# Nanobody edits against regulatory protein zeste

The target was regulatory protein zeste from Chrysomelidae.

Target sequence: MEKRLKTHPSQWAIFLDFAEKNPQILTKKFDGVNGRKKYLELWEEITEVLNSMGYLNKSVDKWQKAVADWKSKVKPKAAELNRGVRQTGGGGPLPQLNENEMRLINILGRFVTGVQTNKELGL

Starting nanobody, the binder (both chains numbered sequentially): QVQLQESGGGLVQAGGSLRLSCAVSGIAVSKAIMYWYRQAPGKQRELVAIIARLGILIYADSAKGRFTISRDNTKNTVYLQMDNLKPEDTAVYYCNAGRRGVSYWGQGTQVTVSS

A model of the two together, with the target as the first chain:
């Protein structure tokens, strides 16, 4: 086993597929009497799926922290890119967000207020 | 005791279709995360598709748009519909059930796609 593995890009891709269909996993907004139970079940489920992929394994709490940390890194990067594009008229389509990062921002923009989407970034 | 048995493999021309079945006993497919994996000769086993307990469907990039996973809770069976098959889809296909940290495997079924 590799000792310093980060979350593999394939694990993020799978997580994003899951989150696109279950946005409450990112928004933490629950509907109905059983909403919290569903949220916990979703996290248990995605944890088991991610751990089955043959890469780094984490507990539920550690996967939740990994996602929170990832959001904290990507959101400021996306905001800086958006300001630069508007000021310079898109003066260089530098690939500062990778495909998974762009997908994350797009999901957050649809379901979390205050986050600019790929449409707002001109991408 | 939990048993998984794959069927529906065989030889097919490129562009053709196959439907794989995984009959499960000893565990309800609705209470497990069900997976399809494949392994070509000399290669590592790779994920193809997942149907999660809550009905969420996840596909590997190689399967998107061509393969469809489904389940029938009444028959306790999981399916993989494979359309527009290509020679690179040639592999042994395995069904897997995951529940409470335990993994159960079928014996595999051979799919061979000729050009």
């Amino acid at each position: 086993m590799e000792k310093r593995l980060k979350t593999h890009p394939s694990q993020w891709a799978i997580f994003l597929d899951f989150a696109e269909k279950n946005p409450q996993i990112l928004t933490k907004k629950f509907d109905g009497v059983n909403g919290r139970k569903k949220y916990l079940e979703l996290w248990e489920e995605i944890t088991e799926v991610l751990n089955s992929m043959g890469y780094l394994n984490k507990s539920v709490d550690k996967w939740q922290k990994a996602v929170a940390d990832w959001k904290s890194k990507v959101k400021p990067k996306a905001a800086e890119l958006n300001r630069g594009v508007r000021q310079t008229g898109g003066g260089g389509p530098l690939p500062q967000l990778n495909e998974n990062e762009m997908r994350l921002i797009n999901i957050l923009g649809r379901f979390v207020t205050g986050v600019q989407t790929n449409k707002e970034l001109g991408l | 005791q939990v048993q998984l048995q794959e069927s529906g493999g065989g030889l097919v021309q490129a562009g053709g279709s196959l439907r794989l079945s995984c009959a499960v006993s000893g565990i309800a497919v609705s209470k497990a995360i069900m997976y399809w994996y494949r392994q070509a000769p000399g290669k590592q086993r790779e994920l193809v598709a997942i149907i999660a307990r809550l009905g969420i469907l996840i596909y590997a990039d190689s399967a998107k748009g061509r393969f469809t996973i489904s389940r029938d809770n009444t028959k306790n069976t999981v399916y993989l519909q494979m359309d527009n098959l290509k020679p690179e889809d040639t592999a042994v296909y395995y069904c897997n059930a995951g529940r409470r940290g335990v993994s159960y495997w079928g014996q595999g079924t051979q799919v061979t796609v000729s050009s």

All structures and binding effects here were computed rather than measured, and could be mistaken.

## Round 1: Y35→L/R53→L

In the binder's CDR1, Y35 hydrogen-bonded to target S52. In CDR2, R53 formed salt bridges with target E45 and E48 and a backbone hydrogen bond to E45. The Y35→L/R53→L variant was predicted to be a weaker binder than the running best, at this point the starting design. It could not be placed reliably on the target. Leucine supplies neither a hydroxyl nor a charge, so either edit may have been responsible.

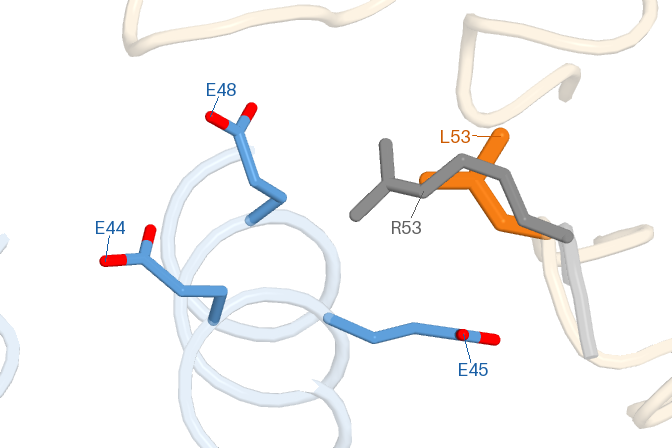
R53→L near target E44, E45 and E48, with the old side chain in gray, the new one in orange and target residues in blue. Only one of the repeated predictions is pictured each time, with dashes for its possible hydrogen bonds; the description keeps to bonds found in a majority of the models.

## Round 2: L54→H

Binder L54, in CDR2, lay against target L42 and E45. L54→H was predicted to be roughly binding-neutral and was not kept. Histidine contacted target E41 and L42 and hydrogen-bonded to E45. This partly greasy, partly acidic patch seemed to accept either side chain.

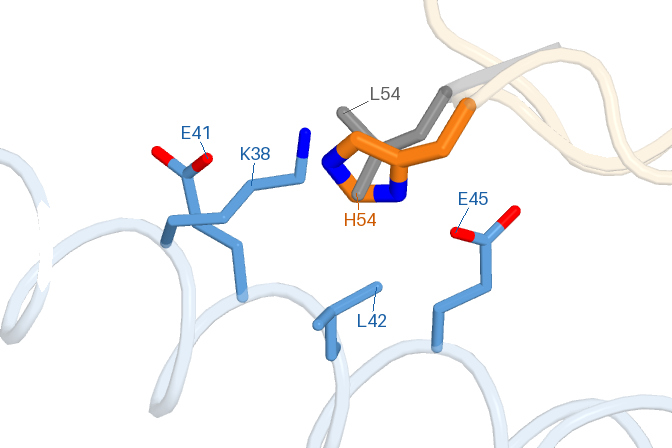
L54→H with target K38, E41, L42 and E45.

## Round 3: I58→L/S103→Q

Binder I58, in CDR2, touched target I14, while S103 in CDR3 had no consistent contact. In the presence of I58→L/S103→Q, predicted binding appeared enhanced, and this became the running best. L58 reached target D17 and F18 as well as I14, and Q103 grazed target S52. Binder K64 also came near the like-charged target R103. Leucine branches farther from the backbone than isoleucine and may have fitted better, but neither edit was tested alone.

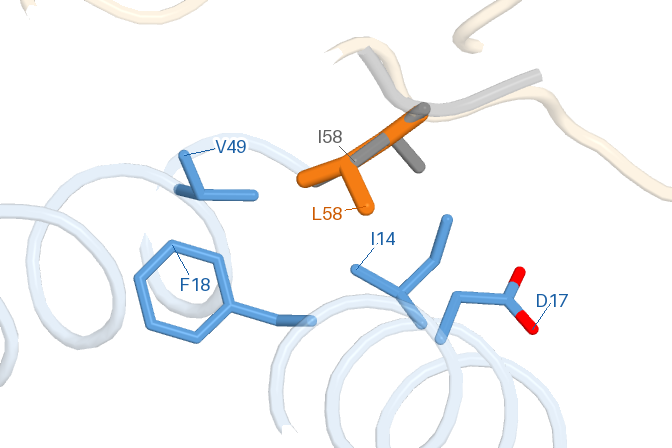
I58→L with target I14, D17, F18 and V49.

## Round 4: R53→P/L54→M

Binder R53 held a salt bridge to target E48 and a backbone hydrogen bond to E45, which binder L54 also touched. The R53→P/L54→M variant was computed to bind far more weakly than the running best. The binder shifted. P53 merely rested against target E45, while M54 contacted target F18, K38, L42 and E45, and binder L57 lost its backbone bond to target K21. Proline lacks both a charge and a backbone NH, a plausible cause, though methionine may have contributed.

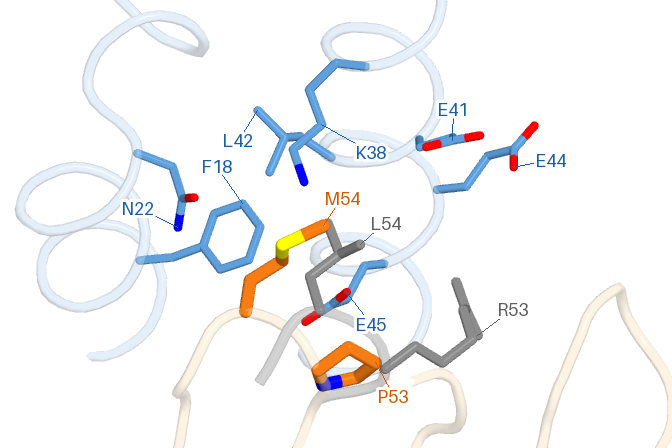
R53→P/L54→M with target F18, N22, K38, E41, L42, E44 and E45.

## Round 5: R53→D

This edit reversed the charge of binder R53, the partner of target E45 and E48. R53→D was a large predicted loss for binding. No reliable binding arrangement emerged. Aspartate probably both removed the salt bridge and was repelled by the glutamates along this helix.

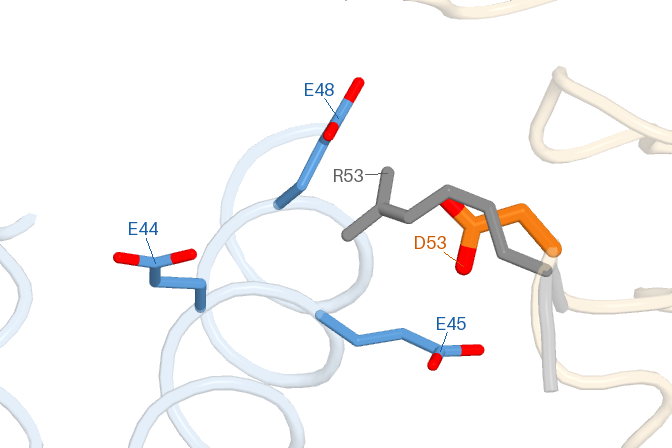
R53→D near target E44, E45 and E48.

## Round 6: I33→N/Y35→W

In CDR1, binder I33 sat against target E48 and V49, and Y35 against target S52. With I33→N/Y35→W, modelled binding appeared greatly diminished. The position of the binder was again uncertain. Asparagine may have been too polar for the valine surface, or tryptophan too bulky, and the two effects could not be separated.

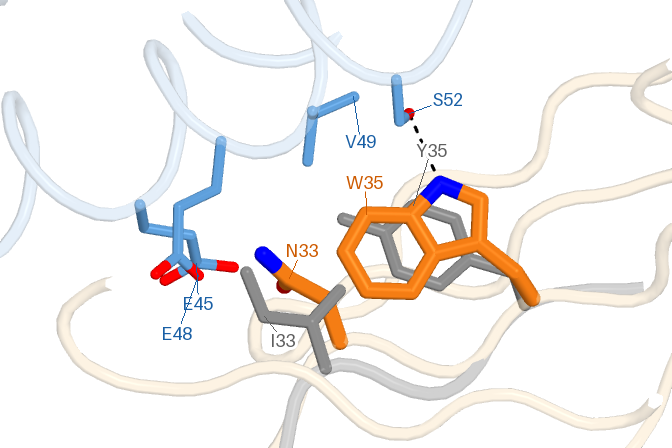
I33→N/Y35→W near target E45, E48, V49 and S52.

## Round 7: I56→T

Binder I56, in CDR2, contacted target F18. The I56→T variant was predicted to be a stronger binder than the running best and replaced it. Threonine kept the F18 contact, added one with target K21 and hydrogen-bonded to N22, in a target loop. Being branched like isoleucine but carrying a hydroxyl, it probably suited this border between an aromatic ring and polar residues.

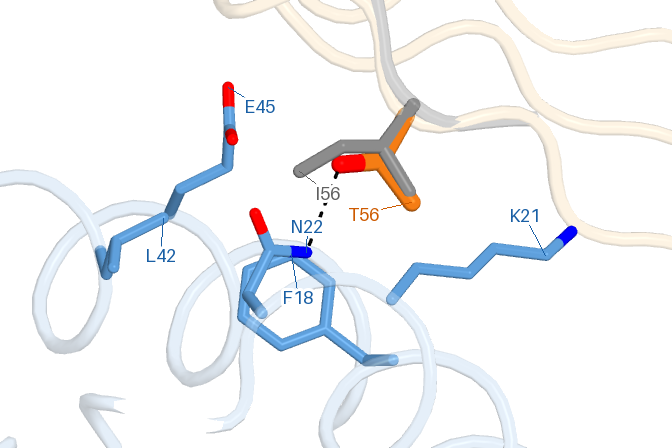
I56→T with target F18, K21, N22, L42 and E45.

## Round 8: L58→F

Binder L58 lay across target I14, D17 and F18. L58→F was computed to be a large loss for binding. Phenylalanine kept I14 and D17 but lost F18. Binder K64 also lost a salt bridge to target D17, although binder R53 gained one to target E45. The rigid ring probably could not settle where leucine had.

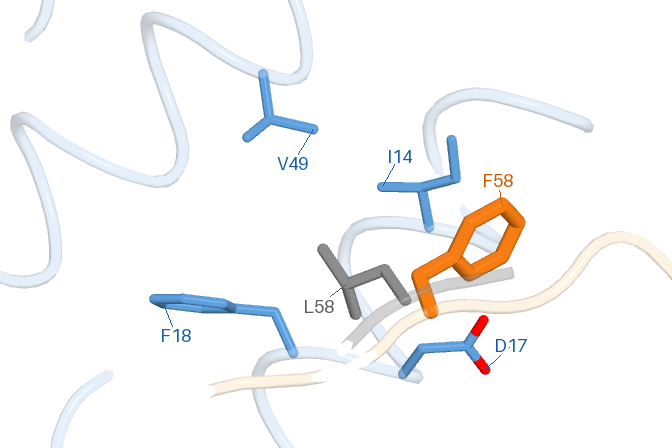
L58→F with target I14, D17, F18 and V49.

## Round 9: I33→L/R53→S

Binder I33 touched target E45, E48 and V49, while R53 bonded to E45 through its backbone and paired with E48. In the presence of I33→L/R53→S, predicted binding appeared diminished. L33 kept the same partners. S53 retained the backbone bond and added a hydrogen bond to target E45, but the salt bridge was gone. Losing the charge seemed the likelier cause, in line with round 5, though a cost from leucine could not be excluded.

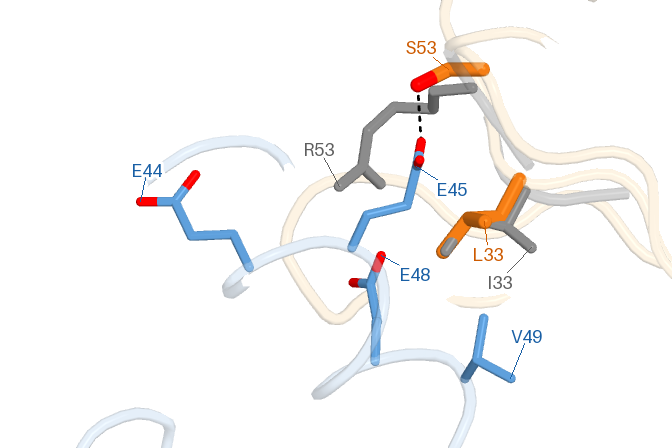
I33→L/R53→S with target E44, E45, E48 and V49.

## Round 10: G98→Y

Binder G98, in CDR3, only brushed target E48. The G98→Y variant was predicted to be a much weaker binder than the running best. Tyrosine likewise only brushed E48, and binder framework residue L47 lost contact with target M53. These small changes did not explain so large a drop. The loop may have depended on glycine's backbone freedom.

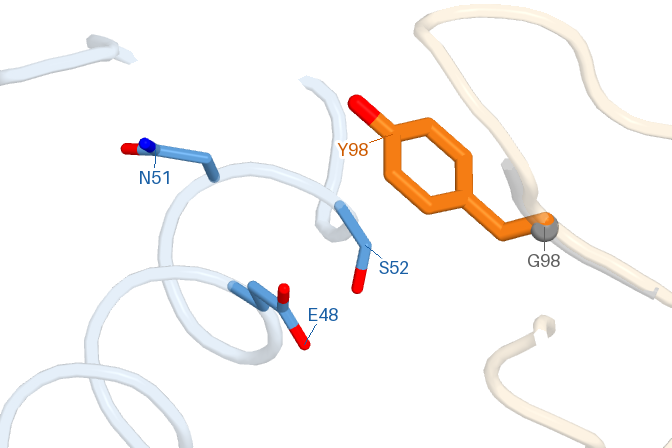
G98→Y with target E48, N51 and S52, the old binder overlaid on the new pose.

## Round 11: Y35→K

Binder Y35 leaned on target S52 and hydrogen-bonded to it. Y35→K was a predicted loss for binding. Lysine kept a hydrogen bond to S52 but not the packing, and the binder moved. Binder R53 gained a salt bridge to target E44, and T56 bonded to target E45, while binder Y37, L47 and T56 lost contacts with target S52, M53 and K21, respectively. The ring had probably helped seat the binder in a way that a flexible chain could not.

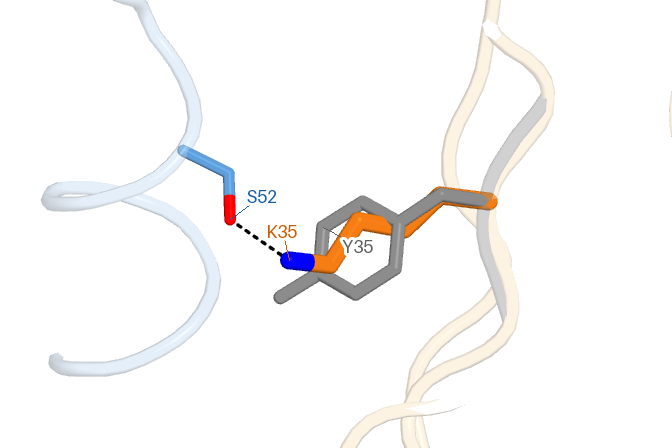
Y35→K with target S52, the old binder overlaid on the new pose.

## Round 12: L54→T/G98→Y

Binder L54 contacted target E41, L42 and E45, with a backbone bond to E45, and G98 grazed target E48. With L54→T/G98→Y, computed binding appeared diminished. T54 only skimmed target N22, L42 and E45, and binder L57 lost its bond to target K21. Y98 now rested against target E48, to which binder Q103 hydrogen-bonded. Threonine looked too short to replace leucine's contacts, yet the pair fared less badly than G98→Y alone, so the loss could not be assigned to it.

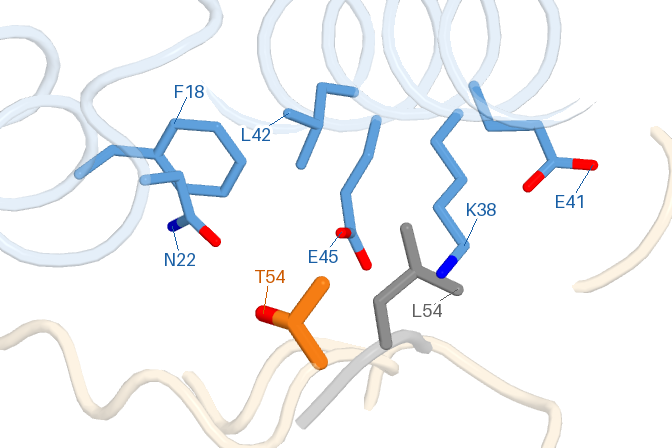
L54→T with target F18, N22, K38, E41, L42 and E45.

## Round 13: A52→F

Binder A52, in CDR2, touched only target E45. The A52→F variant was predicted to bind more strongly than the running best and was carried forward. The ring contacted target F18, E45, I46 and V49, apparently filling a largely hydrophobic space between helices that alanine had left open. Binder Y35 traded its packing with target S52 for V49, while binder Y37 and L47 lost their contacts with target S52 and M53. The newly buried surface probably outweighed those losses.

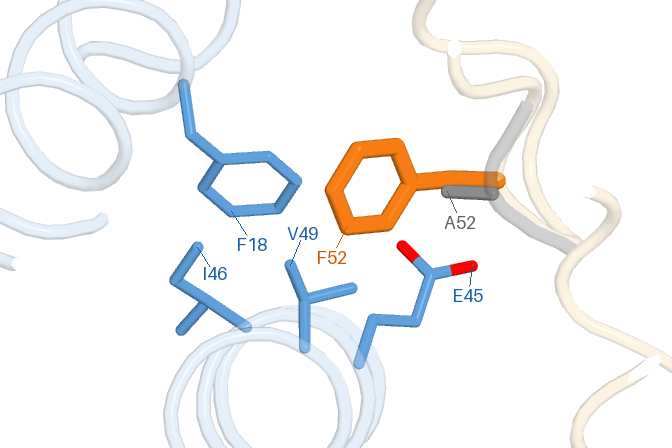
A52→F with target F18, E45, I46 and V49.

## Round 14: T56→Q

Binder T56 touched target F18 and K21 and hydrogen-bonded to N22. T56→Q was a modelled loss for binding. Glutamine kept the N22 bond but lost F18 and K21, and binder F52 lost target I46. New contacts elsewhere, including a salt bridge from binder R53 to target E45, did not compensate. The site seemed to need compact packing as well as a hydrogen bond.

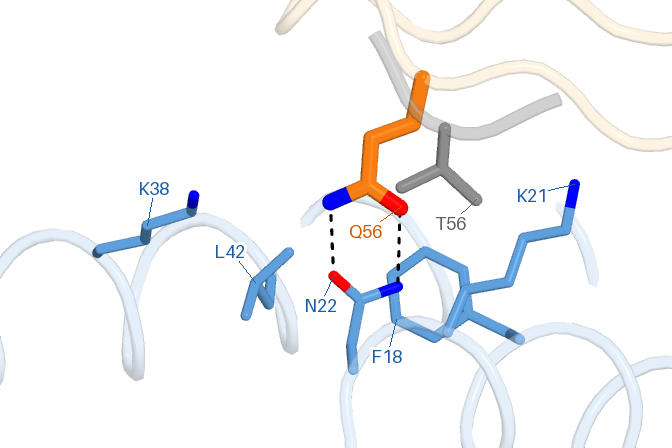
T56→Q with target F18, K21, N22, K38 and L42.

## Round 15: Y59→H

Binder Y59, in CDR2, made only glancing contact with target D17. In the presence of Y59→H, predicted binding appeared essentially unaffected, and the running best stood. Histidine was equally peripheral. Binder K64 gained a salt bridge to target D17 while binder R99 lost a backbone bond to target E48, changes that may have offset each other.

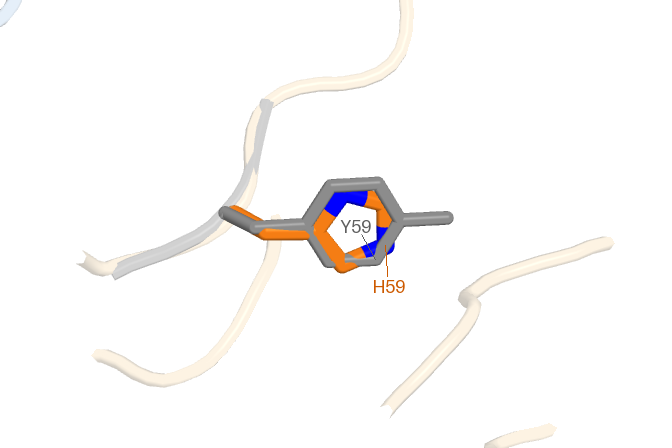
Y59→H, with no target residue close enough to be drawn.

## Round 16: R100→N

Binder R100, in CDR3, lay just within reach of target E48. The R100→N variant was predicted to bind about as well as the running best and was not adopted. Asparagine stayed at the margin, and binder I50 lost contact with target V49. Unlike binder R53, this arginine had formed no salt bridge, which may explain why its charge was dispensable.

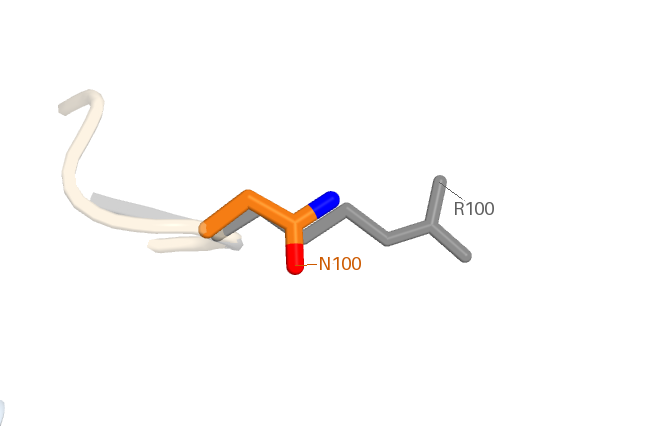
R100→N, with no target residue near enough to be shown.

## Round 17: T56→I/G98→Q

Binder T56 contacted target F18, K21 and N22, and G98 skimmed target E48. T56→I/G98→Q was a computed loss for binding. I56 touched F18 and N22 without a hydrogen bond. Q98 lay against target E48 and bonded to its backbone, but binder R99 lost its own bond to that residue. Undoing round 7 probably accounted for some of the loss, and replacing glycine may have added to it.

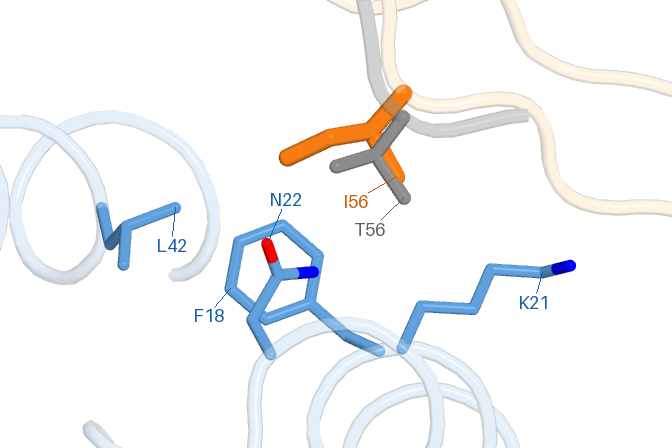
T56→I with target F18, K21, N22 and L42.

## Round 18: I50→T/G98→T

Binder I50, in CDR2, rested against target V49, and G98 lay at the edge of target E48. With I50→T/G98→T, predicted binding appeared sharply diminished. T50 made no lasting contact, and T98 only grazed E48. Lost hydrophobic contact or a stiffer CDR3 could have been responsible. The I50 contact had also vanished in round 16 at little cost, so its loss alone was an incomplete explanation.

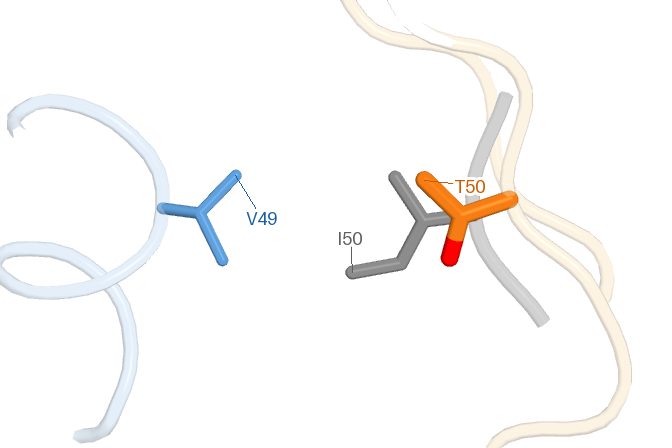
I50→T with target V49.

## The best design

The best design came from round 13 and carried A52→F/I56→T/I58→L/S103→Q. It was predicted to bind far better than the start, with a confidently modelled interface.

Final sequence: QVQLQESGGGLVQAGGSLRLSCAVSGIAVSKAIMYWYRQAPGKQRELVAIIFRLGTLLYADSAKGRFTISRDNTKNTVYLQMDNLKPEDTAVYYCNAGRRGVQYWGQGTQVTVSS

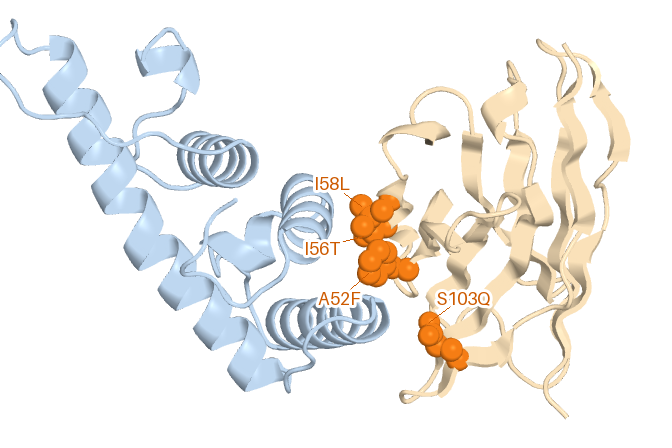
The final complex, with the target in pale blue, the binder in pale orange and the side chains that differ from the start as orange spheres.

## What the predictions favored

CDR2 carried most of the interface. The predictions favored an aromatic ring at binder position 52, against target F18, I46 and V49, and arginine at 53, facing target E41, E45 and E48. Position 56 did best with threonine, small enough to nestle against target F18 and K21 while bonding to N22. Position 58 favored leucine over phenylalanine beside target D17 and F18, and position 54 accepted leucine or histidine near target L42.

Binder I33, Y35 and I50 surrounded target V49 and were best retained, although only Y35 was edited alone. Backbone bonds from binder L57 to target K21 and from R99 to target E48 completed the interface, while peripheral positions 59 and 100 tolerated the edits tried.

The predictions argued against a negative charge at binder position 53, lysine at 35, and glutamine or isoleucine at 56. Every variant that removed R53 or G98 was predicted to bind more weakly, though most of these also carried a second edit.